Minibinder mutations against a Paenibacillaceae molybdenum cofactor guanylyltransferase

A surface rich in arginine and lysine poses a chemical problem: its long, mobile, charged side chains are comfortable in water, and a binder has to offer them something better. Such residues lay among leucines, prolines and a tyrosine at this site on a probable molybdenum cofactor guanylyltransferase from Paenibacillaceae.

Target sequence: MEISAIILAGGRSSRMGRNKAMLPLAGVPVIERLIGQLEQVVGHIVIAGGNNDTYGHLGVEVVHDVFPEKGPLSGLHAGLTACSTLWSLVVACDMPFADQRVFRQIVESTANAESDQGLDKKGETDKKRTEAIVASVGGRLHPLLGAYRRSVLPGLSQELINGNLKMTKWVESLQAEYVDEKILCASTGLPPELLQFNMNKPDDYLYAKRIFNSEV

Starting binder sequence: PTDEEIRDALLTWLEEQSTRIKAENGLINADTDEEIDRYWDLFFDLYAEYEALVIAGTGKPPQ

Predicted starting complex, target first:
């Protein structure tokens, strides 16, 4: 099954070069690392860049929000709109430890979801066709580390039109399957703290830099 | 030293100075979106200053 990937890289940027996704880890910008890891797994990569034009040199398609200034749901909508595949993998640009091992596990989960057809055998009466695969790590869902079926677009558009911008509430409305922490750790060899890691503050970037430097 | 080694030393220096830099700018307990944004802006200001110094070949951290 061919699958696309969406890197969510929209967000606040005051100037070119003021994008945490462009900060280097072992000499390579975070977003370039993600592209390189995704290229091993998917056939098409899209950057959902919001209003940010700093990605044009990266050699992948960059798309901008149809619903401007409406947060990560808007970026996901733009990315899904640009992809023609049944499923799209999604990763936030601030997850430096997301790599091809994580991405392969997510892709495998989409393939399994399409094979199962949502059978109603053991009282799973509301089990329908799976619409999302979401990582569950550290007791928390990570909606921007997962995959979404293209069929979510009409409902997503309606949420954006209605101003319902909470990512977790939207995901709760979907037929979602969760990739459990134990499965991700076992298949990748990554500890939970790295699987869920986001670069929220500069301290987080500096920590990630130390980890990447120590692996040489 | 290569440009990459100089940039790496700069980032290491920023890490070592981070508590002082945060204290001087009221960012020790940065928690709100606005405070976190100010902290990123400060970090990028310092990083851009050092990157310009690397391009010029001096490699010294700012004071």
């Amino acid at each position: 099954m061919e699958i696309s990937a969406i890197i969510l890289a929209g967000g606040r940027s005051s100037r070119m070069g003021r994008n945490k996704a462009m900060l280097p880890l072992a000499g390579v910008p975070v977003i370039e690392r993600l592209i390189g890891q995704l290229e091993q797994v998917v056939g098409h990569i899209v950057i959902a860049g919001g209003n940010n034009d700093t990605y044009g040199h990266l050699g992948v398609e960059v798309v901008h929000d149809v619903f401007p200034e409406k947060g990560p749901l808007s970026g996901l909508h733009a990315g899904l709109t640009a992809c023609s595949t049944l499923w799209s993998l999604v990763v936030a640009c601030d997850m430096p430890f997301a790599d091809q091992r994580v991405f392969r596990q997510i892709v495998e989960s989409t393939a399994n979801a399409e094979s199962d057809q949502g059978l109603d055998k053991k009282g799973e009466t509301d089990k329908k066709r799976t619409e999302a695969i979401v990582a569950s790590v550290g007791g928390r869902l990570h909606p921007l580390l997962g995959a979404y079926r293209r069929s979510v677009l009409p409902g997503l558009s309606q949420e954006l039109i209605n101003g319902n911008l909470k990512m977790t509430k939207w995901v709760e409305s979907l037929q979602a399957e969760y990739v459990d922490e134990k499965i991700l750790c076992a298949s990748t060899g990554l500890p939970p703290e790295l699987l869920q890691f986001n670069m929220n503050k500069p301290d987080d970037y500096l920590y990630a830099k130390r980890i990447f430097n120590s692996e040489v | 030293p290569t440009d990459e080694e100089i940039r790496d030393a700069l980032l290491t220096w920023l890490e070592e100075q981070s508590t002082r830099i945060k204290a001087e700018n009221g960012l020790i307990n940065a928690d709100t979106d606005e405070e976190i944004d100010r902290y990123w802006d400060l970090f990028f200001d310092l990083y851009a200053e050092y990157e310009a110094l690397v391009i010029a070949g001096t490699g010294k951290p700012p004071q």

The 63-residue binder met the site with two helices and the loop between them. All structures and outcomes here were computed, with binding judged from predicted complexes and never measured. Each variant was built on and compared with the reference, the best design up to that point, beginning with the starting binder. All mutations were in the binder.

1. Tyr39Phe, Trp40Tyr and Phe43Ile altered an aromatic cluster on helix 2 around target Pro202. Tyr39 had hydrogen-bonded to target Asp203, Trp40 to the backbone of target Asn200, and Phe43 had rested against target Leu23, Tyr205 and Leu206. The variant ranked far worse and gave no reliable pose. Removing a hydroxyl and shrinking two side chains together may have spoiled the fit.

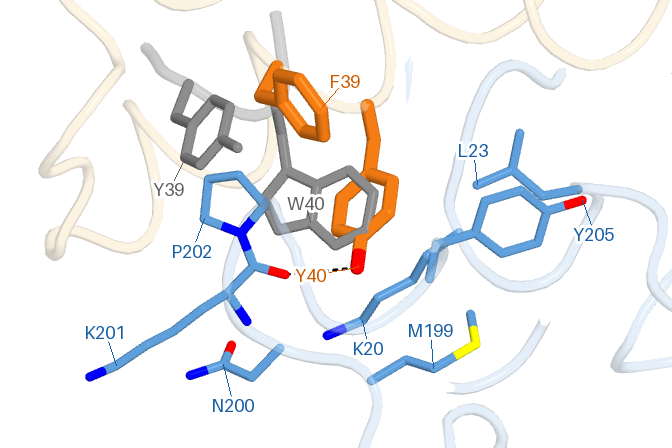
Trp40Tyr and Tyr39Phe near target Asn200, Lys201 and Pro202, with old side chains gray, new ones orange and target residues blue. These views use one predicted model apiece and draw its polar contacts as dashes; the description keeps to bonds found in a majority of the models.

2. Asp8Gly and Glu15Asp changed helix 1 residues salt-bridged to target Lys209 and Arg210, respectively, while Phe44Ile replaced a ring lying against target Arg18, Asn19 and Leu23. Predicted affinity rose sharply, and this became the reference. Both salt bridges disappeared, as did those parts of the binder's polar network that linked Asp41 and Asp45 to target Arg18. Ile44 kept the ring's partners and added target Ser14, while binder Leu14 reached target Leu206 and binder Tyr47 reached target Pro24 and Tyr205. Better packing plausibly outweighed the losses, though no mutation could be credited alone.

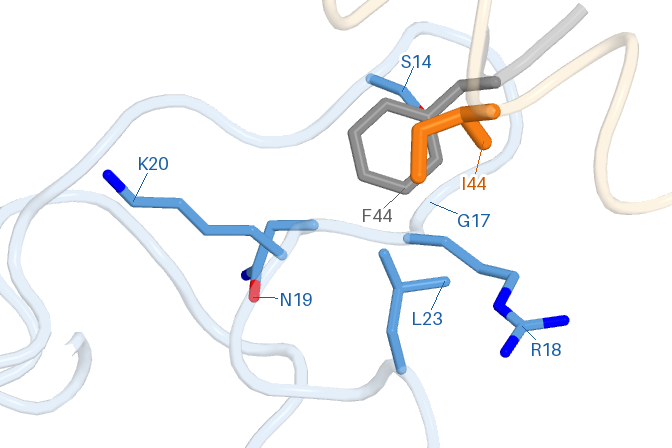
Phe44Ile among target Ser14, Arg18, Asn19 and Leu23.

3. Leu11Val, Asp37Asn and Phe43His changed a leucine against target Lys209 and Arg210, a salt bridge to target Arg12, and the ring on target Pro202, Tyr205 and Leu206. The combination was predicted to be very harmful, and no dependable pose emerged. Histidine, smaller and more polar than phenylalanine, probably suited that greasy patch poorly.

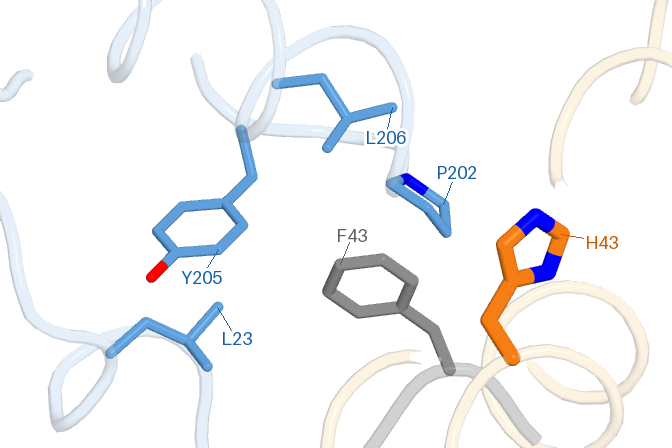
Phe43His beside target Leu23, Pro202, Tyr205 and Leu206.

4. Lys22Leu, Tyr50Arg and Glu51Met replaced residues that had formed a salt bridge with target Asp203, grazed target Lys209 and paired with target Arg18, respectively. This variant ranked much worse, and its placement was uncertain. Giving up ion pairs while bringing arginine near a target lysine could explain that.

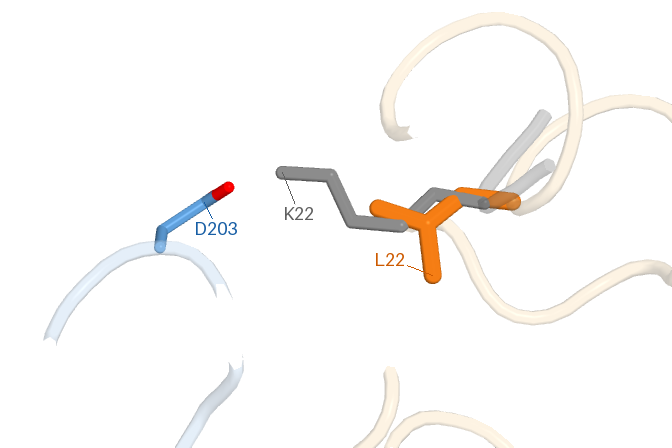
Lys22Leu next to target Asp203.

5. Thr12Phe came with Asp37Gln and Asp45Ser. Thr12 had no steady partner, whereas the aspartates had formed salt bridges with target Arg12 and Arg15. The modelled interaction got weaker. Gln37 still lay against target Arg12, Ser45 lost contact and Phe12 only brushed target Lys209. Losing negative charge opposite arginines was a likely cost, as was the lost packing of binder Leu14 on target Leu206.

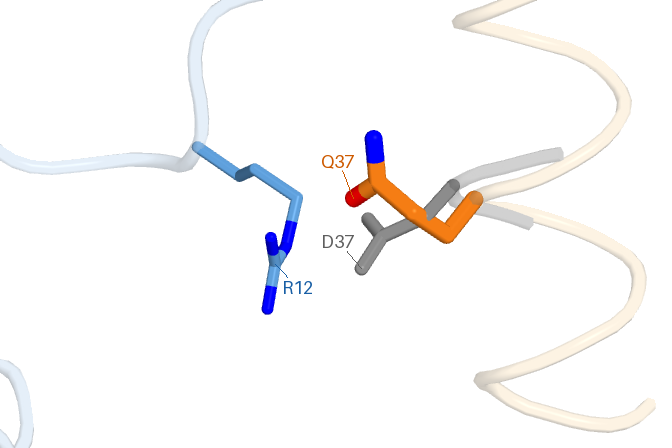
Asp37Gln facing target Arg12.

6. Ala30Tyr, in the loop, accompanied Tyr39Met and Phe43Leu. Ala30 had made a backbone hydrogen bond to target Lys201, and the two rings had covered target Pro202 and its neighbours. Predicted affinity fell steeply. The binder shifted, and although Tyr30 hydrogen-bonded to target Asp203, Met39 and Leu43 touched only target Pro202. The new loop contacts apparently could not replace the broad aromatic surfaces.

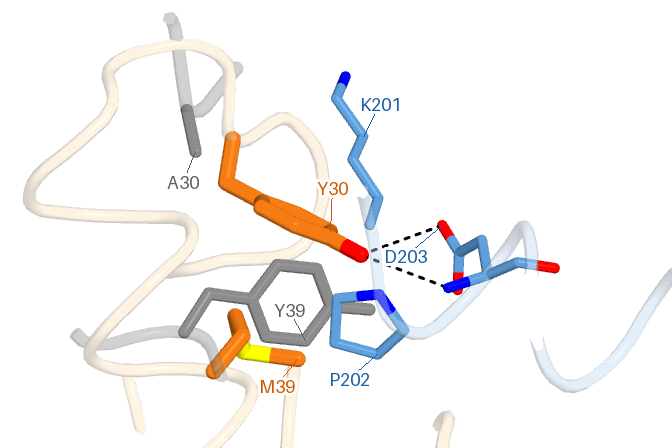
Ala30Tyr and Tyr39Met near target Lys201, Pro202 and Asp203.

7. Ile36Gly, Tyr47Phe and Ala48Leu lay along helix 2. Ile36 had touched target Lys201; Tyr47 had packed against target Leu23, Pro24 and Tyr205, hydrogen-bonding to the last; Ala48 had no steady contact. The variant ranked worse. Phe47 kept the packing without the hydrogen bond, Gly36 lost contact, and Leu48 reached target Arg18. Glycine may also have loosened the helix.

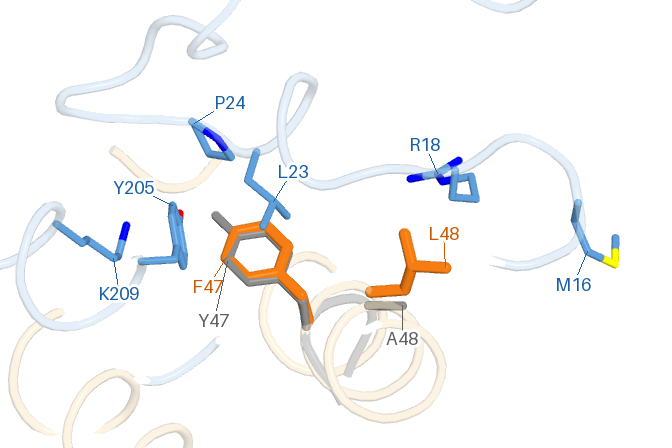
Tyr47Phe and Ala48Leu with target Arg18, Leu23, Pro24 and Tyr205.

8. Lys22Arg, Phe43Tyr and Tyr47Glu changed the partner of target Asp203 and two rings that met target Tyr205. The modelled interaction became far weaker. Arg22 and Tyr43 kept their predecessors' contacts, while Glu47 gained a salt bridge to target Lys209 but left target Leu23 and Pro24. Uncovering that nonpolar pair probably hurt, though the added hydroxyl on Tyr43 could have contributed.

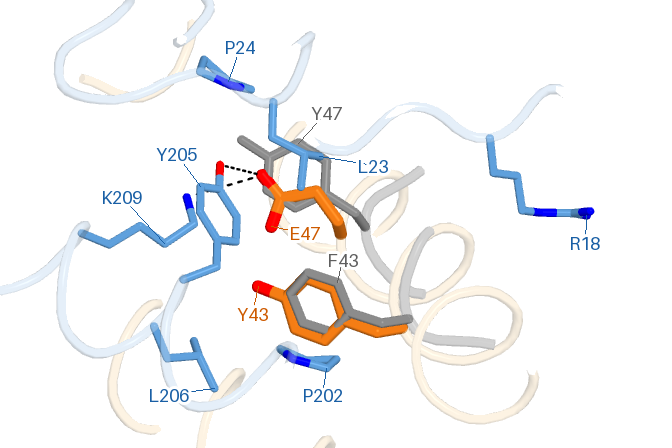
Tyr47Glu and Phe43Tyr near target Leu23, Pro24, Tyr205 and Lys209.

9. Ala30Val, Asp41Pro and Tyr47His affected the backbone bond to target Lys201, a residue skimming target Ser14 and Arg15, and the ring on target Leu23, Pro24 and Tyr205. Predicted affinity fell. Val30 and His47 preserved the earlier contacts and Pro41 met target Met16, so the contacts explained little. Proline may have distorted helix 2, since binder Tyr39 stopped packing against target Asp203.

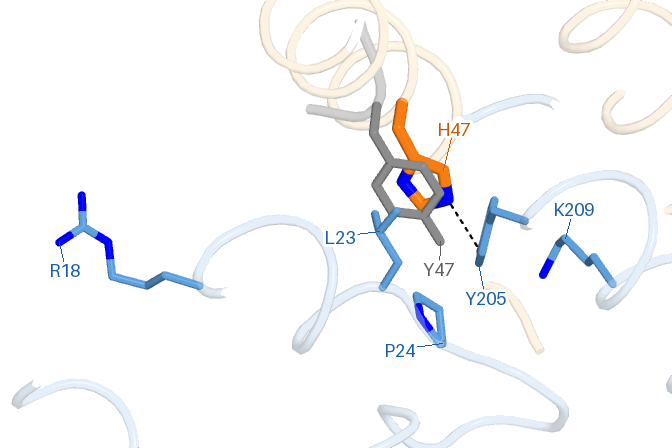
Tyr47His beside target Leu23, Pro24 and Tyr205.

10. Tyr39Leu, Ala48Pro and Glu51Asp replaced the ring spanning target Lys201 to Asp203, an alanine without steady contacts, and the partner of target Arg18. Together they were predicted to be strongly harmful. The pose moved, Leu39 retained only target Pro202, and Asp51 paired with target Lys209 instead. Both the missing tyrosine and a proline within the helix were plausible causes.

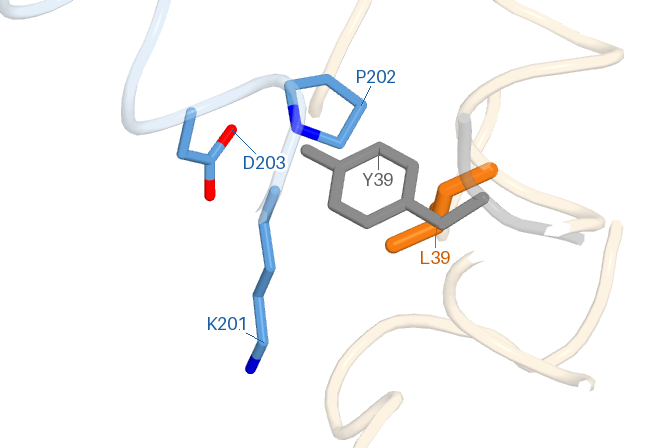
Tyr39Leu against target Lys201, Pro202 and Asp203.

11. Tyr39Ser and Phe43Met replaced two rings flanking target Pro202, and Asp45Asn neutralized the partner of target Arg15. The ranking was far worse. Ser39 and Met43 touched only target Pro202, and Asn45 had no stable partner. Serine kept a hydroxyl but presumably lacked the reach to bring it to target Asp203.

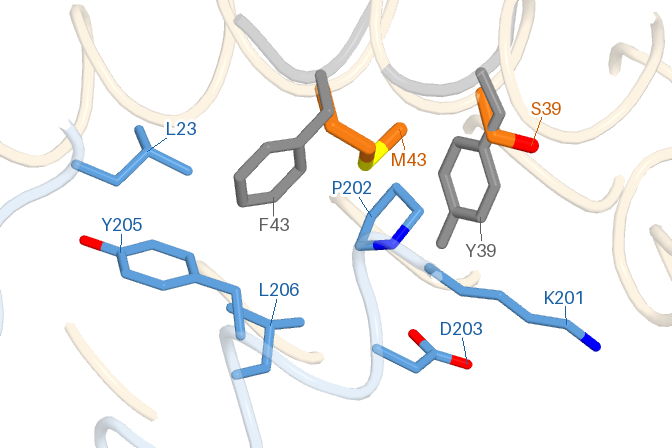
Phe43Met and Tyr39Ser near target Pro202, Asp203, Tyr205 and Leu206.

12. Ser18Met, Trp40Asp and Tyr47Leu changed a serine just touching target Leu206, the indole against target Lys20 and Asn200 to Pro202, and the ring on target Leu23, Pro24 and Tyr205. Predicted affinity dropped heavily, with no trustworthy pose. Aspartate, despite the nearby lysines, probably could not replace the indole's bulk or its ability to donate a hydrogen bond.

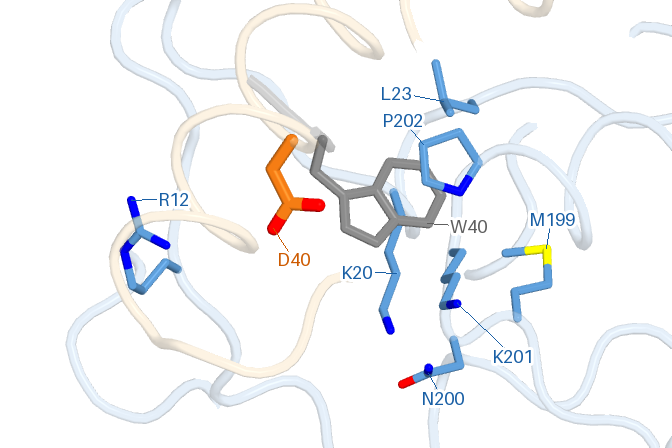
Trp40Asp, with the variant overlaid on the reference pose, near target Lys20, Asn200, Lys201 and Pro202.

13. Leu11Val, Phe43Asn and Asp45Lys altered the packing on target Lys209 and Arg210, the ring on target Pro202, Tyr205 and Leu206, and the salt bridge to target Arg15. The variant ranked much worse and could not be placed with confidence. A polar amide on a nonpolar patch and a lysine facing arginine were both likely liabilities.

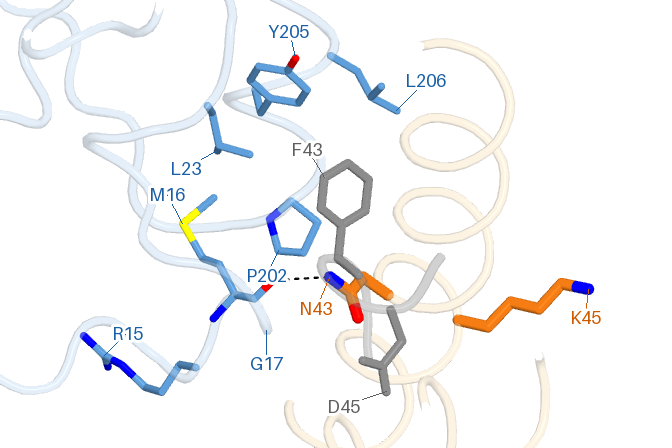
Phe43Asn and Asp45Lys with target Arg15, Pro202, Tyr205 and Leu206.

14. Leu14Ala, Ile36Met and Asp45Asn changed residues that had met target Leu206, Lys201 and Arg15, respectively. The modelled interaction weakened greatly. Met36 still touched target Lys201, but Ala14 lost contact, Asn45 only grazed its surroundings, and binder Ala30 lost its backbone hydrogen bond. Alanine was probably too short to cover the target leucine.

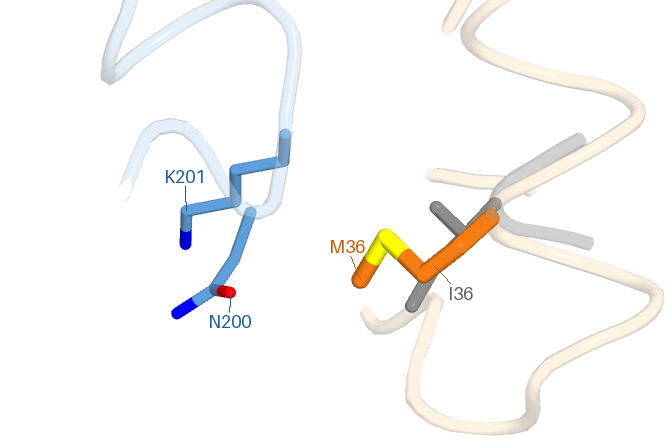
Ile36Met beside target Asn200 and Lys201.

15. Gly8Glu, Asp15Glu and Ile36Arg replaced a glycine with no steady partner, an aspartate hardly reaching target Leu206 and Arg210, and the isoleucine on target Lys201. Predicted affinity rose, and the variant became the reference. Both glutamates formed salt bridges with target Arg210, Glu15 also packed against target Leu206, and Arg36 lay along target Asn200 and Lys201. Binder Asn29 took over the backbone bond from Ala30. Longer reach plausibly helped, though the three effects were not separated.

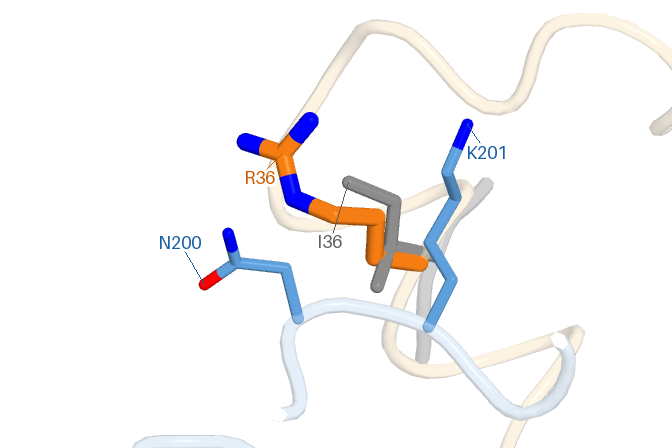
Ile36Arg alongside target Asn200 and Lys201.

16. Thr12Trp and Glu15Trp replaced a hydrogen-bond partner and a salt-bridge partner of target Arg210, while Pro62Leu changed a tail residue skimming target Pro24 and Gly27. The set was predicted to be very harmful. Trp12 found no steady contact, Trp15 kept only target Leu206, and Leu62 stayed marginal. Added bulk apparently did not compensate for the polar bonds.

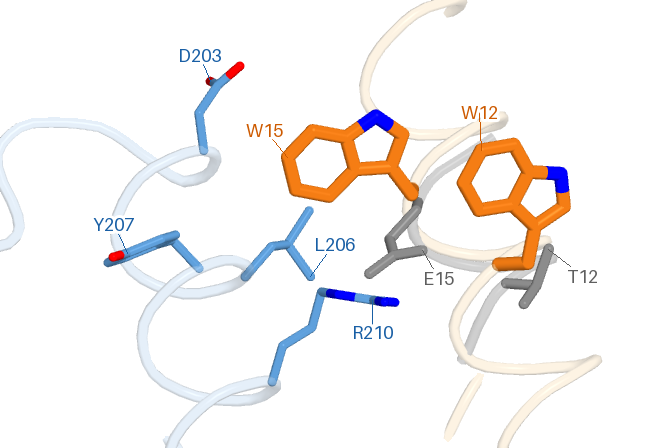
Glu15Trp and Thr12Trp near target Leu206 and Arg210.

17. Leu14Thr and Glu15Asn changed residues on target Leu206, the latter also paired with target Arg210, and Asp37Glu lengthened one resting against target Arg12. This variant ranked far worse. Glu37 gained a salt bridge, but Asn15 lost one and Thr14 lost contact. Since variant 2 had done well without the position 15 bridge, the missing leucine was the likelier cause.

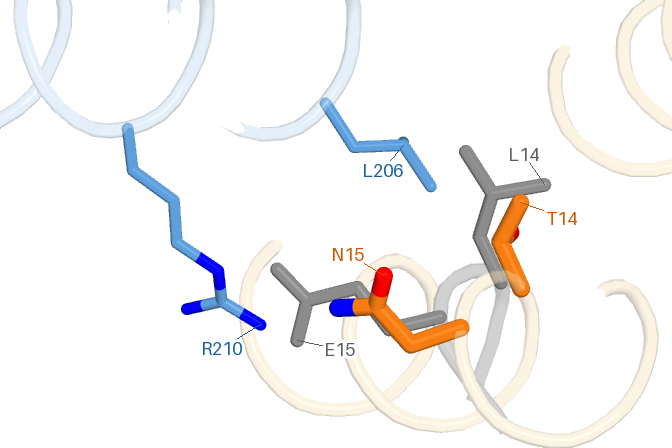
Glu15Asn and Leu14Thr facing target Leu206 and Arg210.

18. Leu14Gln, Ser18Asn and Ile44Thr changed the leucine on target Leu206, a serine brushing target Pro202 and Leu206, and the isoleucine against target Arg18, Asn19 and Leu23. Predicted affinity fell a long way. Gln14 lost contact, Asn18 remained peripheral, Thr44 kept only target Arg18, and binder Glu8 lost its salt bridge. Polar replacements probably left both target leucines less well covered.

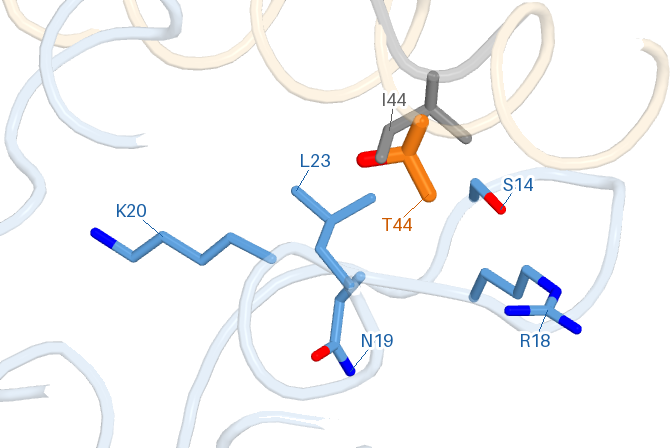
Ile44Thr near target Arg18, Asn19 and Leu23.

The best design overall was variant 15, which ranked far better than the start and had a confidently predicted interface. Its net mutations were Asp8Glu, Ile36Arg and Phe44Ile.

Final binder sequence: PTDEEIREALLTWLEEQSTRIKAENGLINADTDEERDRYWDLFIDLYAEYEALVIAGTGKPPQ

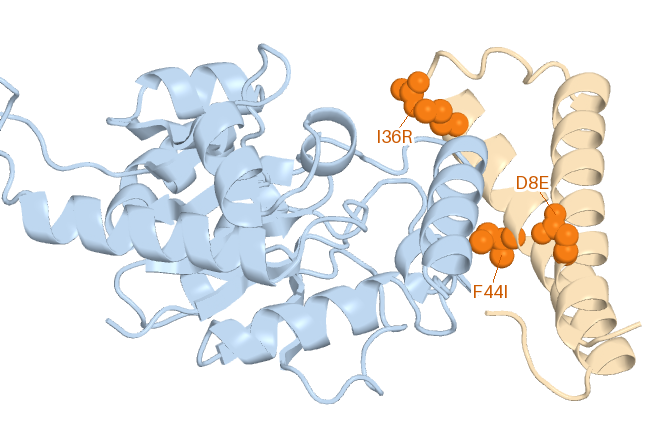
The final complex, with the target pale blue, the binder pale orange and side chains that differed from the start as orange spheres.

The predictions favored an aromatic core on binder helix 2: Tyr39 reaching target Asp203, Trp40 bonding to the backbone of target Asn200, Phe43 covering target Pro202, Tyr205 and Leu206, and Tyr47 on target Leu23 and Pro24. Beside it they favored aliphatic side chains, with Leu14 on target Leu206, Ile44 on target Leu23 and, less certainly, Leu11 along target Lys209 and Arg210. Every variant that replaced a core ring or Leu14 ranked worse, although mutations always came in groups, so individual roles remained inferences.

Around the rim, the predictions favored long charged side chains: Glu8 and Glu15 toward target Arg210, Glu51 toward target Arg18, Lys22 toward target Asp203, and Arg36 along target Asn200 and Lys201. They argued against shrinking the core or making it more polar, trading nonpolar packing for a salt bridge, neutralizing or reversing Asp45, and putting proline in helix 2.